The binder covers a surface made of a short strand near the target's N terminus, the helix that follows it, and a largely hydrophobic helical stretch at the C terminus. The target is a putative transcriptional regulator with C-terminal CBS domains from Alphaproteobacteria, and the binder is a nanobody. All structures and outcomes here are computed predictions, not measurements.

Target sequence: MQPMDLIARNEAQLAASLRRFRKKAGLTQADVGRAVQMRQATISELEAGSGAKLETLFAVLSALNLELVVRPRDANADIALEDLF

Starting binder sequence: QVQLVESGGGLVQAGGSLRLSCAASGFTSDRQVMRWYRQAPGKEREWVAAIKVRDGITYYADSVKGRFTISRDNAKNTVYLQMNSLKPEDTAVYYCNVLEKTSSGIIEQYWGQGTQVTVSA

Computed backbone of the complex, before any changes:
């Protein structure tokens, strides 16, 4: 079975994805905050999609054992996807 | 958990036809796009065709337009790729691909294991 990817094209989708991975790991926002030496409110703001520093994003990605992959969109393959994003 | 199983690959002579199937299970919403990709040895994977599950609208890469038809069985969450007028350059591993938008707005992508299509001259 191929692994699943999550695709985000805006802050809200990224935030929802991070929340999902955190919950799958069994961690609270406070747990993540402690791991990255940030306040729980900072983690909450990131997961609300309301704007966060890139430093916060990468700290949380690291704490959740995640990485970002930046890849080009494929305009031909993307023609069917407008209704999803 | 979404699962995808491809079938229908094989060896066929140029000018022949094959039908590929992709059986999908485990969807949690009604918002999916199902796609076919292919990868020939030594080449990058390329998109072939797509169908929007909700409205049935179909899309094709220029290299297969008029020869391949993507379709869906409404009752079974199974997508087909009917491949006609096959050429040796259609030889590749064909992959089923699904994007699903969940009720929480997360976009999930899933890949099948692939099925080999070989078109002999």
């Amino acid at each position: 079975m191929q692994p699943m990817d999550l695709i985000a094209r805006n802050e809200a989708q990224l935030a929802a994805s991070l929340r999902r991975f955190r919950k799958k790991a069994g961690l609270t926002q406070a747990d993540v905050g402690r791991a990255v030496q940030m306040r729980q409110a900072t983690i909450s703001e990131l997961e609300a999609g309301s704007g966060a520093k890139l430093e916060t994003l990468f700290a949380v990605l690291s704490a959740l054992n995640l990485e970002l992959v930046v890849r080009p969109r494929d305009a031909n393959a993307d023609i069917a996807l407008e209704d999803l994003f | 958990q979404v699962q995808l199983v491809e079938s229908g690959g094989g060896l066929v002579q140029a000018g022949g036809s094959l039908r590929l199937s992709c059986a999908a299970s485990g969807f949690t919403s009604d918002r999916q796009v199902m796609r076919w990709y292919r990868q020939a040895p030594g080449k990058e994977r390329e998109w072939v065709a797509a169908i929007k599950v909700r409205d049935g609208i179909t899309y094709y890469a220029d290299s297969v337009k008029g020869r391949f038809t993507i379709s869906r069985d409404n009752a079974k969450n199974t997508v087909y790729l009917q491949m006609n007028s096959l050429k040796p350059e259609d030889t590749a591993v064909y992959y089923c691909n699904v994007l699903e938008k969940t009720s929480s707005g997360i976009i999930e992508q899933y890949w099948g294991q692939g099925t080999q299509v070989t078109v002999s001259a």

Numbering is sequential along each chain and follows no antibody scheme. At the start, the binder's CDR3 pairs with the target strand through backbone hydrogen bonds, I107 to target I7 and Q109 to target D5. Binder V33, W47, Y59 and L99 lie against the C-terminal stretch. Each design is compared with the parent sequence, meaning the best one so far.

The first replacement is R31I, in CDR1, where the arginine hydrogen-bonds to the backbone of target D83. In terms of predicted binding, R31I makes the binder inferior to the parent sequence. I31 finds no lasting contact, and binder V33 loses target L81 and L84, although binder Q32 and W111 pick up target L84 and P3, respectively. An isoleucine side chain cannot donate the hydrogen bond, which may let the binder shift.

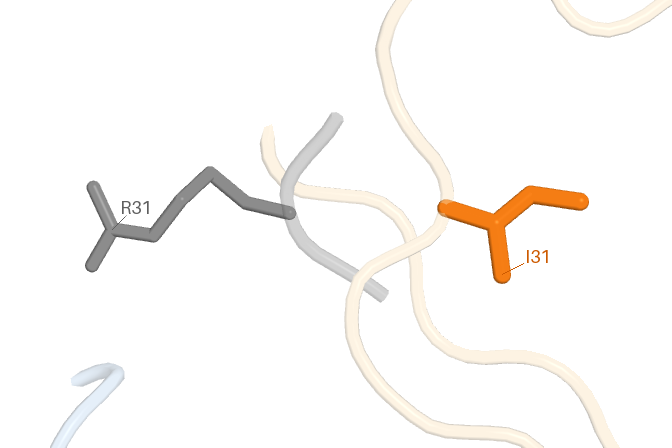
R31I, with the old binder laid onto the new pose, the old side chain gray and the new one orange; target residues, blue in close-ups, are too distant to be drawn. In every panel, a dashed line is a polar contact in that particular model; the text counts only contacts that most of the models share.

L99F enlarges a CDR3 leucine that rests against target I7, L81 and L84. The binder bearing L99F is predicted to engage the target more tightly than the parent does. F99 keeps those partners and also reaches target F85, while binder R35 gains a salt bridge to target D78. The ring probably fills the hydrophobic space between strand and helix more completely. L99F is carried forward.

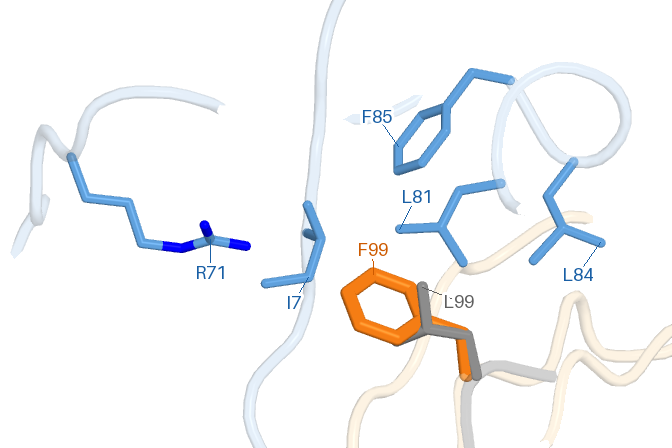
L99F with target I7, R71, L81, L84 and F85.

I106K puts a charge on a CDR3 position that touches target L6, A16 and R20. The sequence containing I106K is expected to bind far more loosely. No reliable pose emerges, so its contacts are unknown. Lysine plausibly suffers both from burial against nonpolar residues and from the nearby positive charge of target R20.

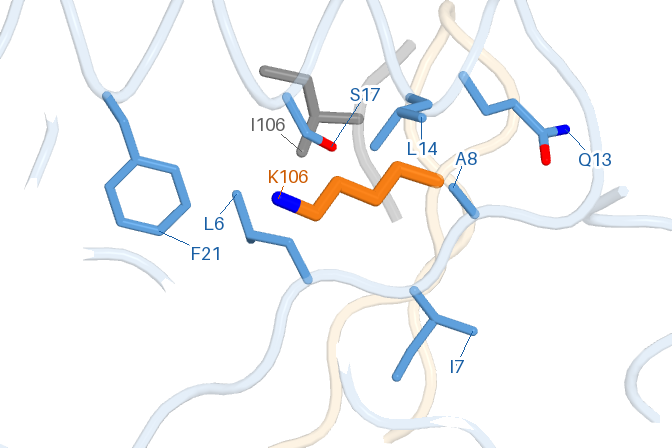
I106K laid onto the earlier design's pose, with target L6, I7, A8, Q13, L14, S17 and F21.

S104E/Q109E adds two acids to CDR3. S104 has no steady partner, and Q109 pairs with the backbone of target D5. Computed binding after S104E/Q109E is better than that of the parent. E104 only grazes target A16. E109 keeps the backbone bond, lies against target I7 and forms a salt bridge with target R71. That bridge may outweigh the like charge of target D5 and binder R35's lost bonds to target A77 and D78, but neither replacement is tested alone. Both join the parent sequence.

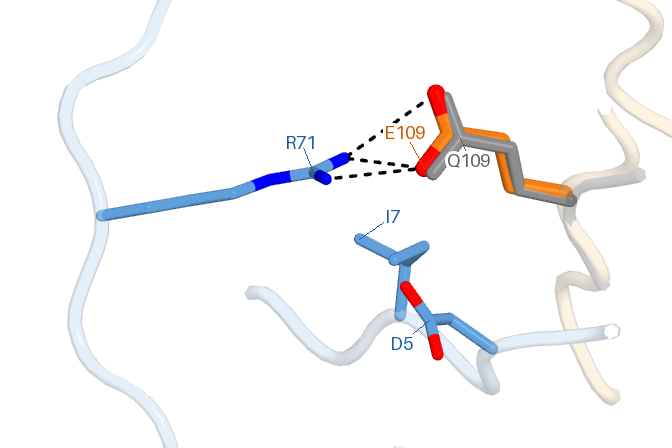
Q109E with target D5, I7 and R71.

R31Q/E109D changes the arginine that contacts target D83 and L84 and shortens the glutamate beside target D5, I7 and R71. If the binder undergoes R31Q/E109D, its complex is predicted to form much less readily. The binder cannot be placed with confidence. Both new side chains may fall short of their polar partners, and this design cannot separate their effects.

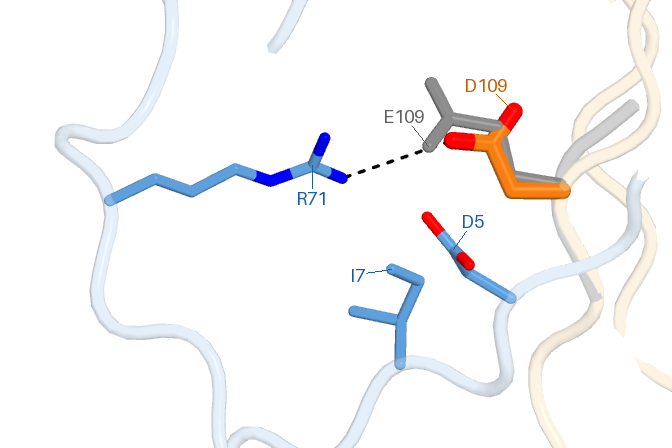
E109D, from R31Q/E109D, with target D5, I7 and R71.

D30G removes a CDR1 side chain that has no persistent contact with the target. For modelled binding, D30G leaves the binder about on par with the parent. Glycine makes no steady contact either, though binder F99 regains a contact with target L84. Position 30 seems to lie outside the interface, and the parent keeps D30.

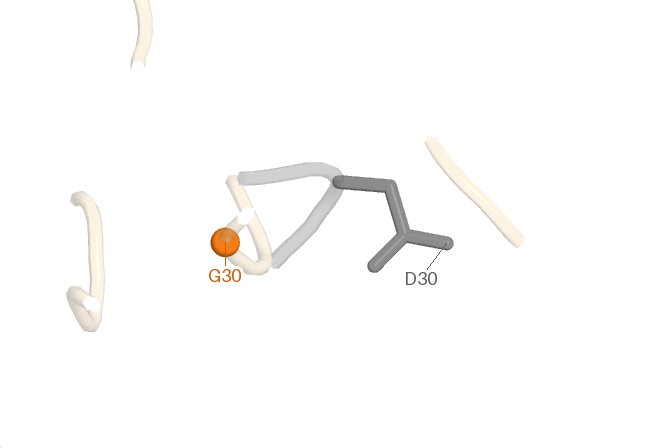
D30G, with the old binder laid onto the new pose and no target residue near enough to draw.

R31Y/F99D replaces the arginine at target D83 and L84 together with the ring that meets target I7, L81 and F85. The binder bearing R31Y/F99D is expected to engage the target far less tightly than the parent does, and it has no dependable pose. Burying a carboxylate among hydrophobic residues is a likely cost, although the tyrosine may contribute too.

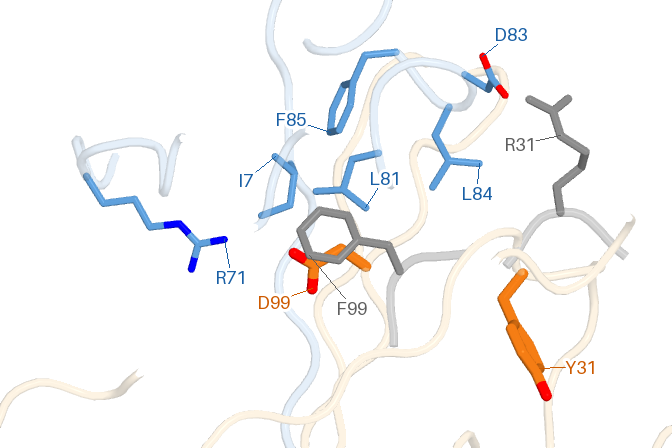
R31Y/F99D laid onto the earlier design's pose, with target I7, R71, L81, D83, L84 and F85.

E100R reverses the charge of a CDR3 residue with no stable target contact. The sequence containing E100R is predicted to bind more tightly. R100 just brushes target L84, and binder I107 gains target Q13. These small changes do not clearly explain the result; a positive charge may simply suit the target's acidic C-terminal region better. E100R is carried forward.

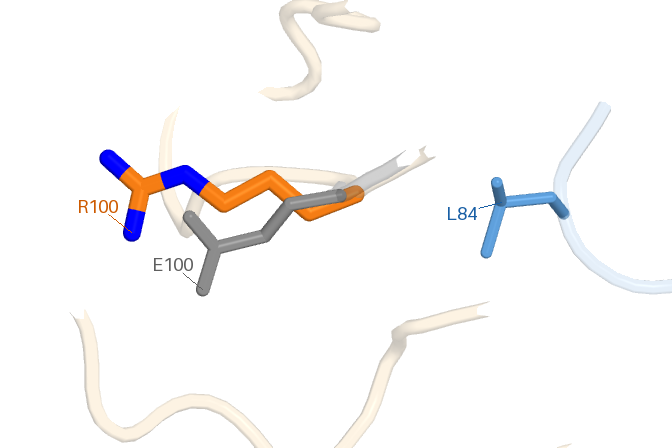
E100R with target L84.

In A50N/E108D, the CDR2 alanine lightly touches target A80, while the CDR3 glutamate lies across target M4 and L6 and forms a salt bridge with target R20. Predicted binding after A50N/E108D is far worse than that of the parent. N50 meets target A80 and hydrogen-bonds to the backbone of target A77. D108, however, loses the salt bridge and only skims the strand, and binder I106 loses target S17. Aspartate looks too short, but crowding at position 50 could also matter.

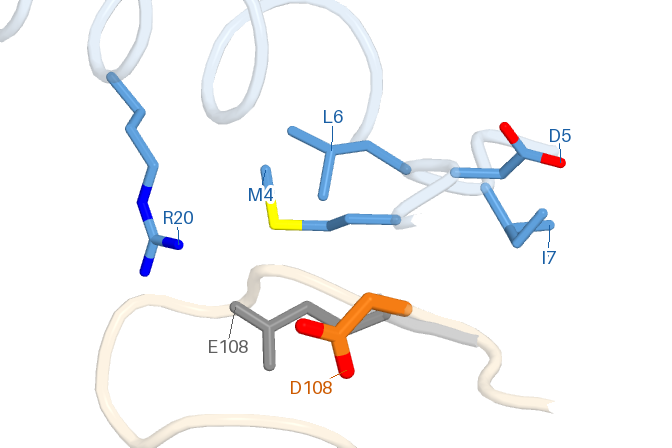
E108D with target M4, D5, L6, I7 and R20.

E109D now comes alone, at the glutamate that pairs with target D5, touches I7 and bridges to R71. With this replacement, the complex is expected to form much less readily. No trustworthy pose is found, so removing one methylene is enough to upset the prediction. The shorter side chain may hold its charge near target D5 without reaching target R71 in compensation.

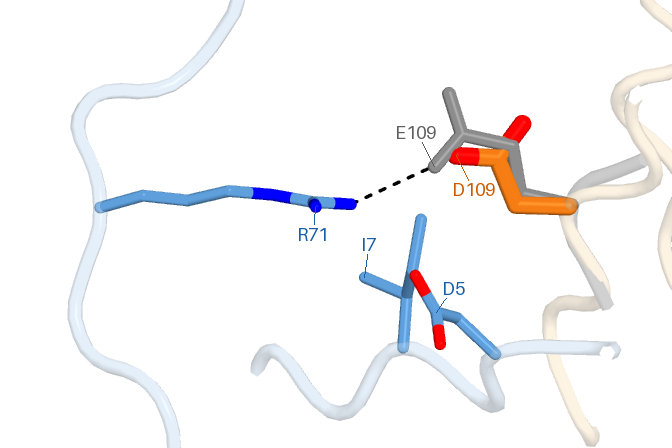
E109D with target D5, I7 and R71.

V33L/E109Y enlarges the CDR1 valine that sits on target A80 and L81, and puts a ring in place of the glutamate bridging to target R71. In terms of predicted binding, the pair makes the binder far inferior to the parent. Its placement on the target is uncertain. Tyrosine cannot form the salt bridge, and either larger side chain might crowd its site, so the cause stays unassigned.

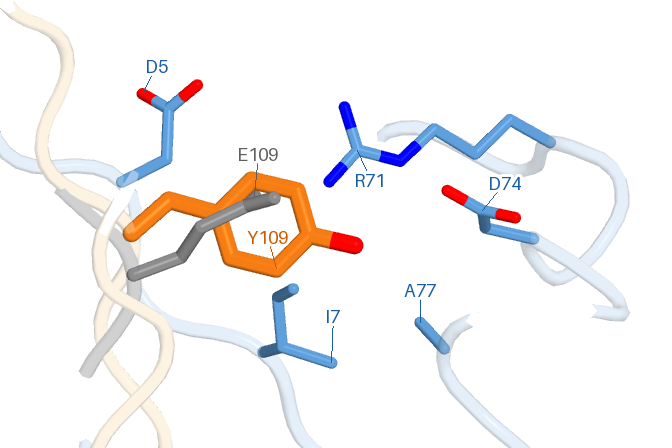
E109Y with target D5, I7, R71, D74 and A77.

F99Y adds a hydroxyl to the ring nestled among target I7, L81, L84 and F85. The binder bearing F99Y is modelled to engage the target about as tightly as the parent does. Y99 keeps these contacts and hydrogen-bonds to target R71, while binder Y37 loses its hydrogen bond to target D74. The ring appears to be what matters, with the polar changes perhaps cancelling. The parent retains F99.

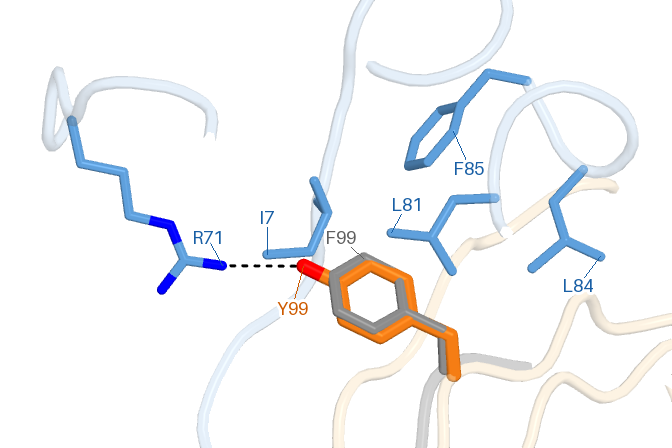
F99Y with target I7, R71, L81, L84 and F85.

Y59I/I106W alters a CDR2 tyrosine lying on target I79 and A80 and the isoleucine set against target L6, A16, S17 and R20. The sequence containing both is predicted to bind far more loosely. I59 trades target I79 for A77, and W106 loses target S17. Binder I107 also leaves target Q13, and the salt bridge from binder E108 to target R20 breaks. The bulky indole may displace its neighbours, though losing the tyrosine could matter as well.

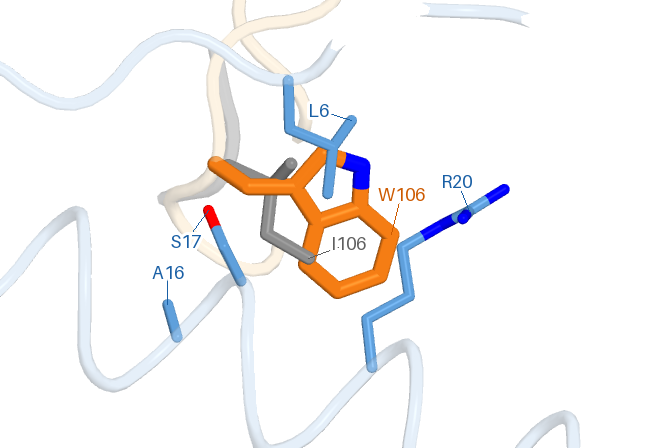
I106W with target L6, A16, S17 and R20.

A50L enlarges the CDR2 alanine that only just reaches target A80. Computed binding after A50L is far worse than that of the parent. L50 makes fuller contact with target A80, and binder I107 loses target Q13. The contacts alone do not account for so large a drop. Possibly the target helix needs a small residue here to settle against the binder.

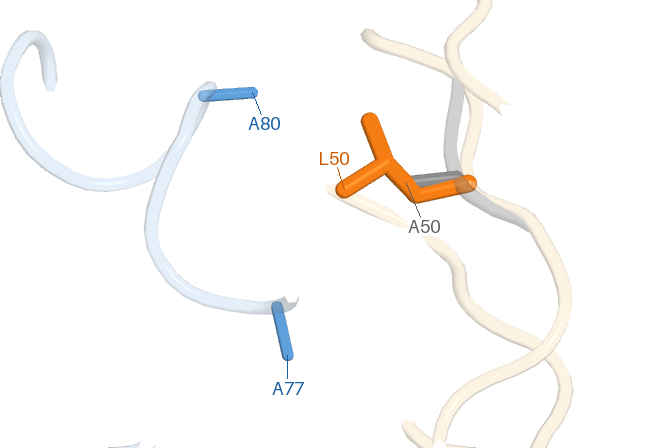
A50L with target A77 and A80.

Q32L makes a CDR1 position hydrophobic where the glutamine has no regular target partner. If the binder undergoes Q32L, its complex is predicted to form about as readily. Leucine likewise makes no lasting contact, which probably explains the indifference. The parent sequence is unchanged.

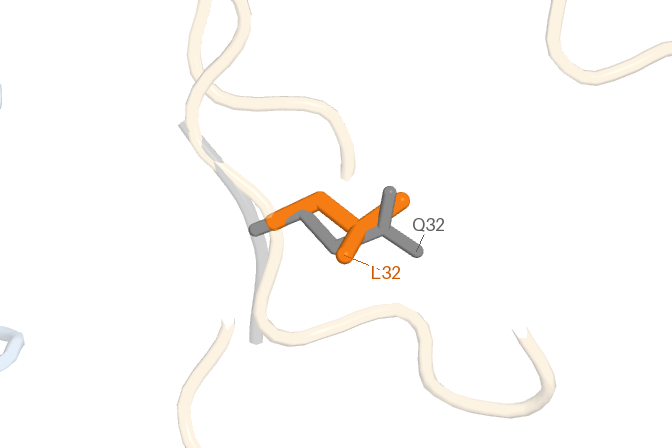
Q32L, with no target residue close enough to draw.

V33F places an aromatic ring where valine meets target A80 and L81. For expected binding, V33F makes the binder far inferior to the parent. F33 loses both contacts and merely grazes target L84. The space under the helix seems to fit a compact side chain, with too little room for a ring.

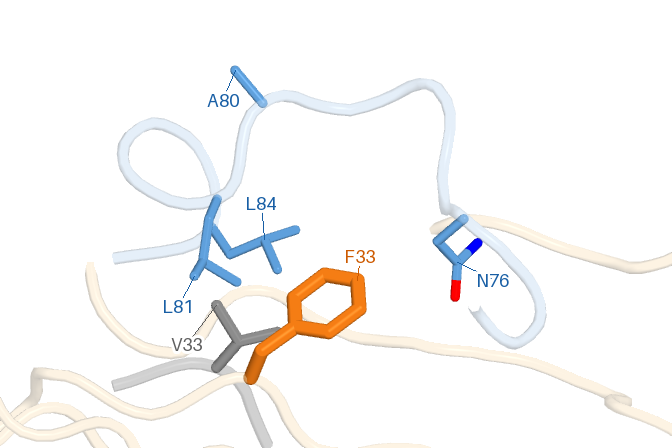
V33F with target N76, A80, L81 and L84.

F99L restores the starting residue where phenylalanine contacts target I7, L81, L84 and F85. The binder bearing F99L is predicted to engage the target less tightly than the parent does. L99 holds only target L81 and L84, and binder Y37 and I107 lose target D74 and Q13, respectively. This supports the idea that a ring best spans the gap from target I7 to F85.

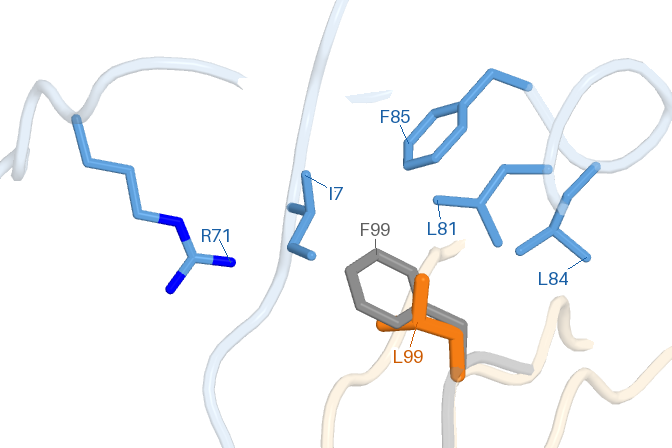
F99L with target I7, R71, L81, L84 and F85.

K52S/G105L replaces a CDR2 lysine salt-bridged to target D83 and a CDR3 glycine in faint contact with target Q13. The sequence containing K52S/G105L is expected to bind with roughly unchanged tightness. S52 has no steady contact, and binder D55 now sits near the like charge of target D83. L105 covers target A12, Q13 and A16, but binder I106 loses target L6 and S17, and binder I107 loses its packing against target I7. Gains and losses may offset each other, and neither replacement is kept.

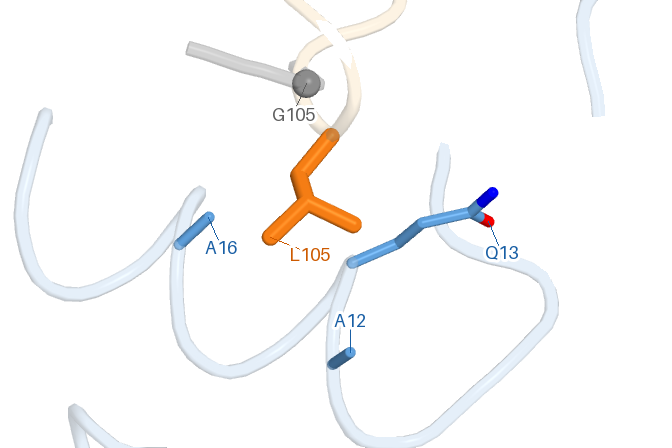
G105L with target A12, Q13 and A16.

The best design overall carries L99F/E100R/S104E/Q109E. It is predicted to bind far better than the starting sequence, and its interface is modelled with confidence.

Final binder sequence: QVQLVESGGGLVQAGGSLRLSCAASGFTSDRQVMRWYRQAPGKEREWVAAIKVRDGITYYADSVKGRFTISRDNAKNTVYLQMNSLKPEDTAVYYCNVFRKTSEGIIEEYWGQGTQVTVSA

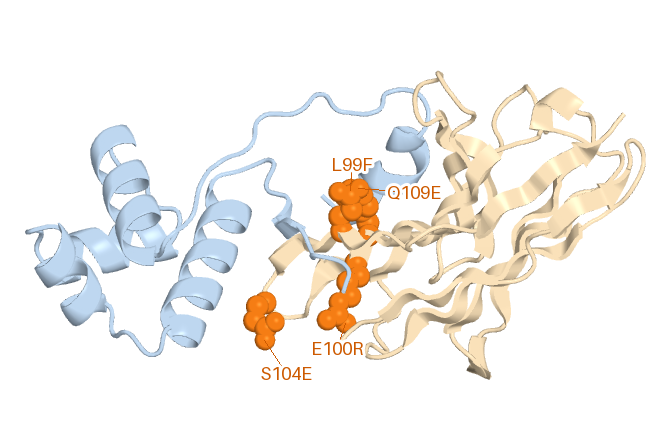
The final complex, with the target pale blue, the binder pale orange and the side chains of L99F/E100R/S104E/Q109E as orange spheres.

The predictions favor a binder whose CDR3 pairs with the target strand through the backbone of positions 107 and 109, with side chains gripping the helices on either side. Position 99 does best with an aromatic ring, F or Y, among target I7, L81, L84 and F85. Isoleucine suits position 106, against target L6 and the following helix. Glutamates at 108 and 109 have the reach for target R20 and R71, and arginine is preferred to glutamate at 100 despite little direct contact.

Along the target's C-terminal stretch, the favored binder keeps small residues at 33 and 50, aromatic W47 and Y59 against the helix, and R31 on the backbone of target D83. Binder positions 30 and 32 tolerate the replacements tried, and K52 can be given up at least when G105L accompanies the change. The predictions argue against lysine at 106, aspartate at 109, isoleucine at 31 and added bulk at 33 or 50. On the weaker evidence of paired replacements, they also disfavor an acid at 99, a shorter acid at 108 and large rings at 106 or 109.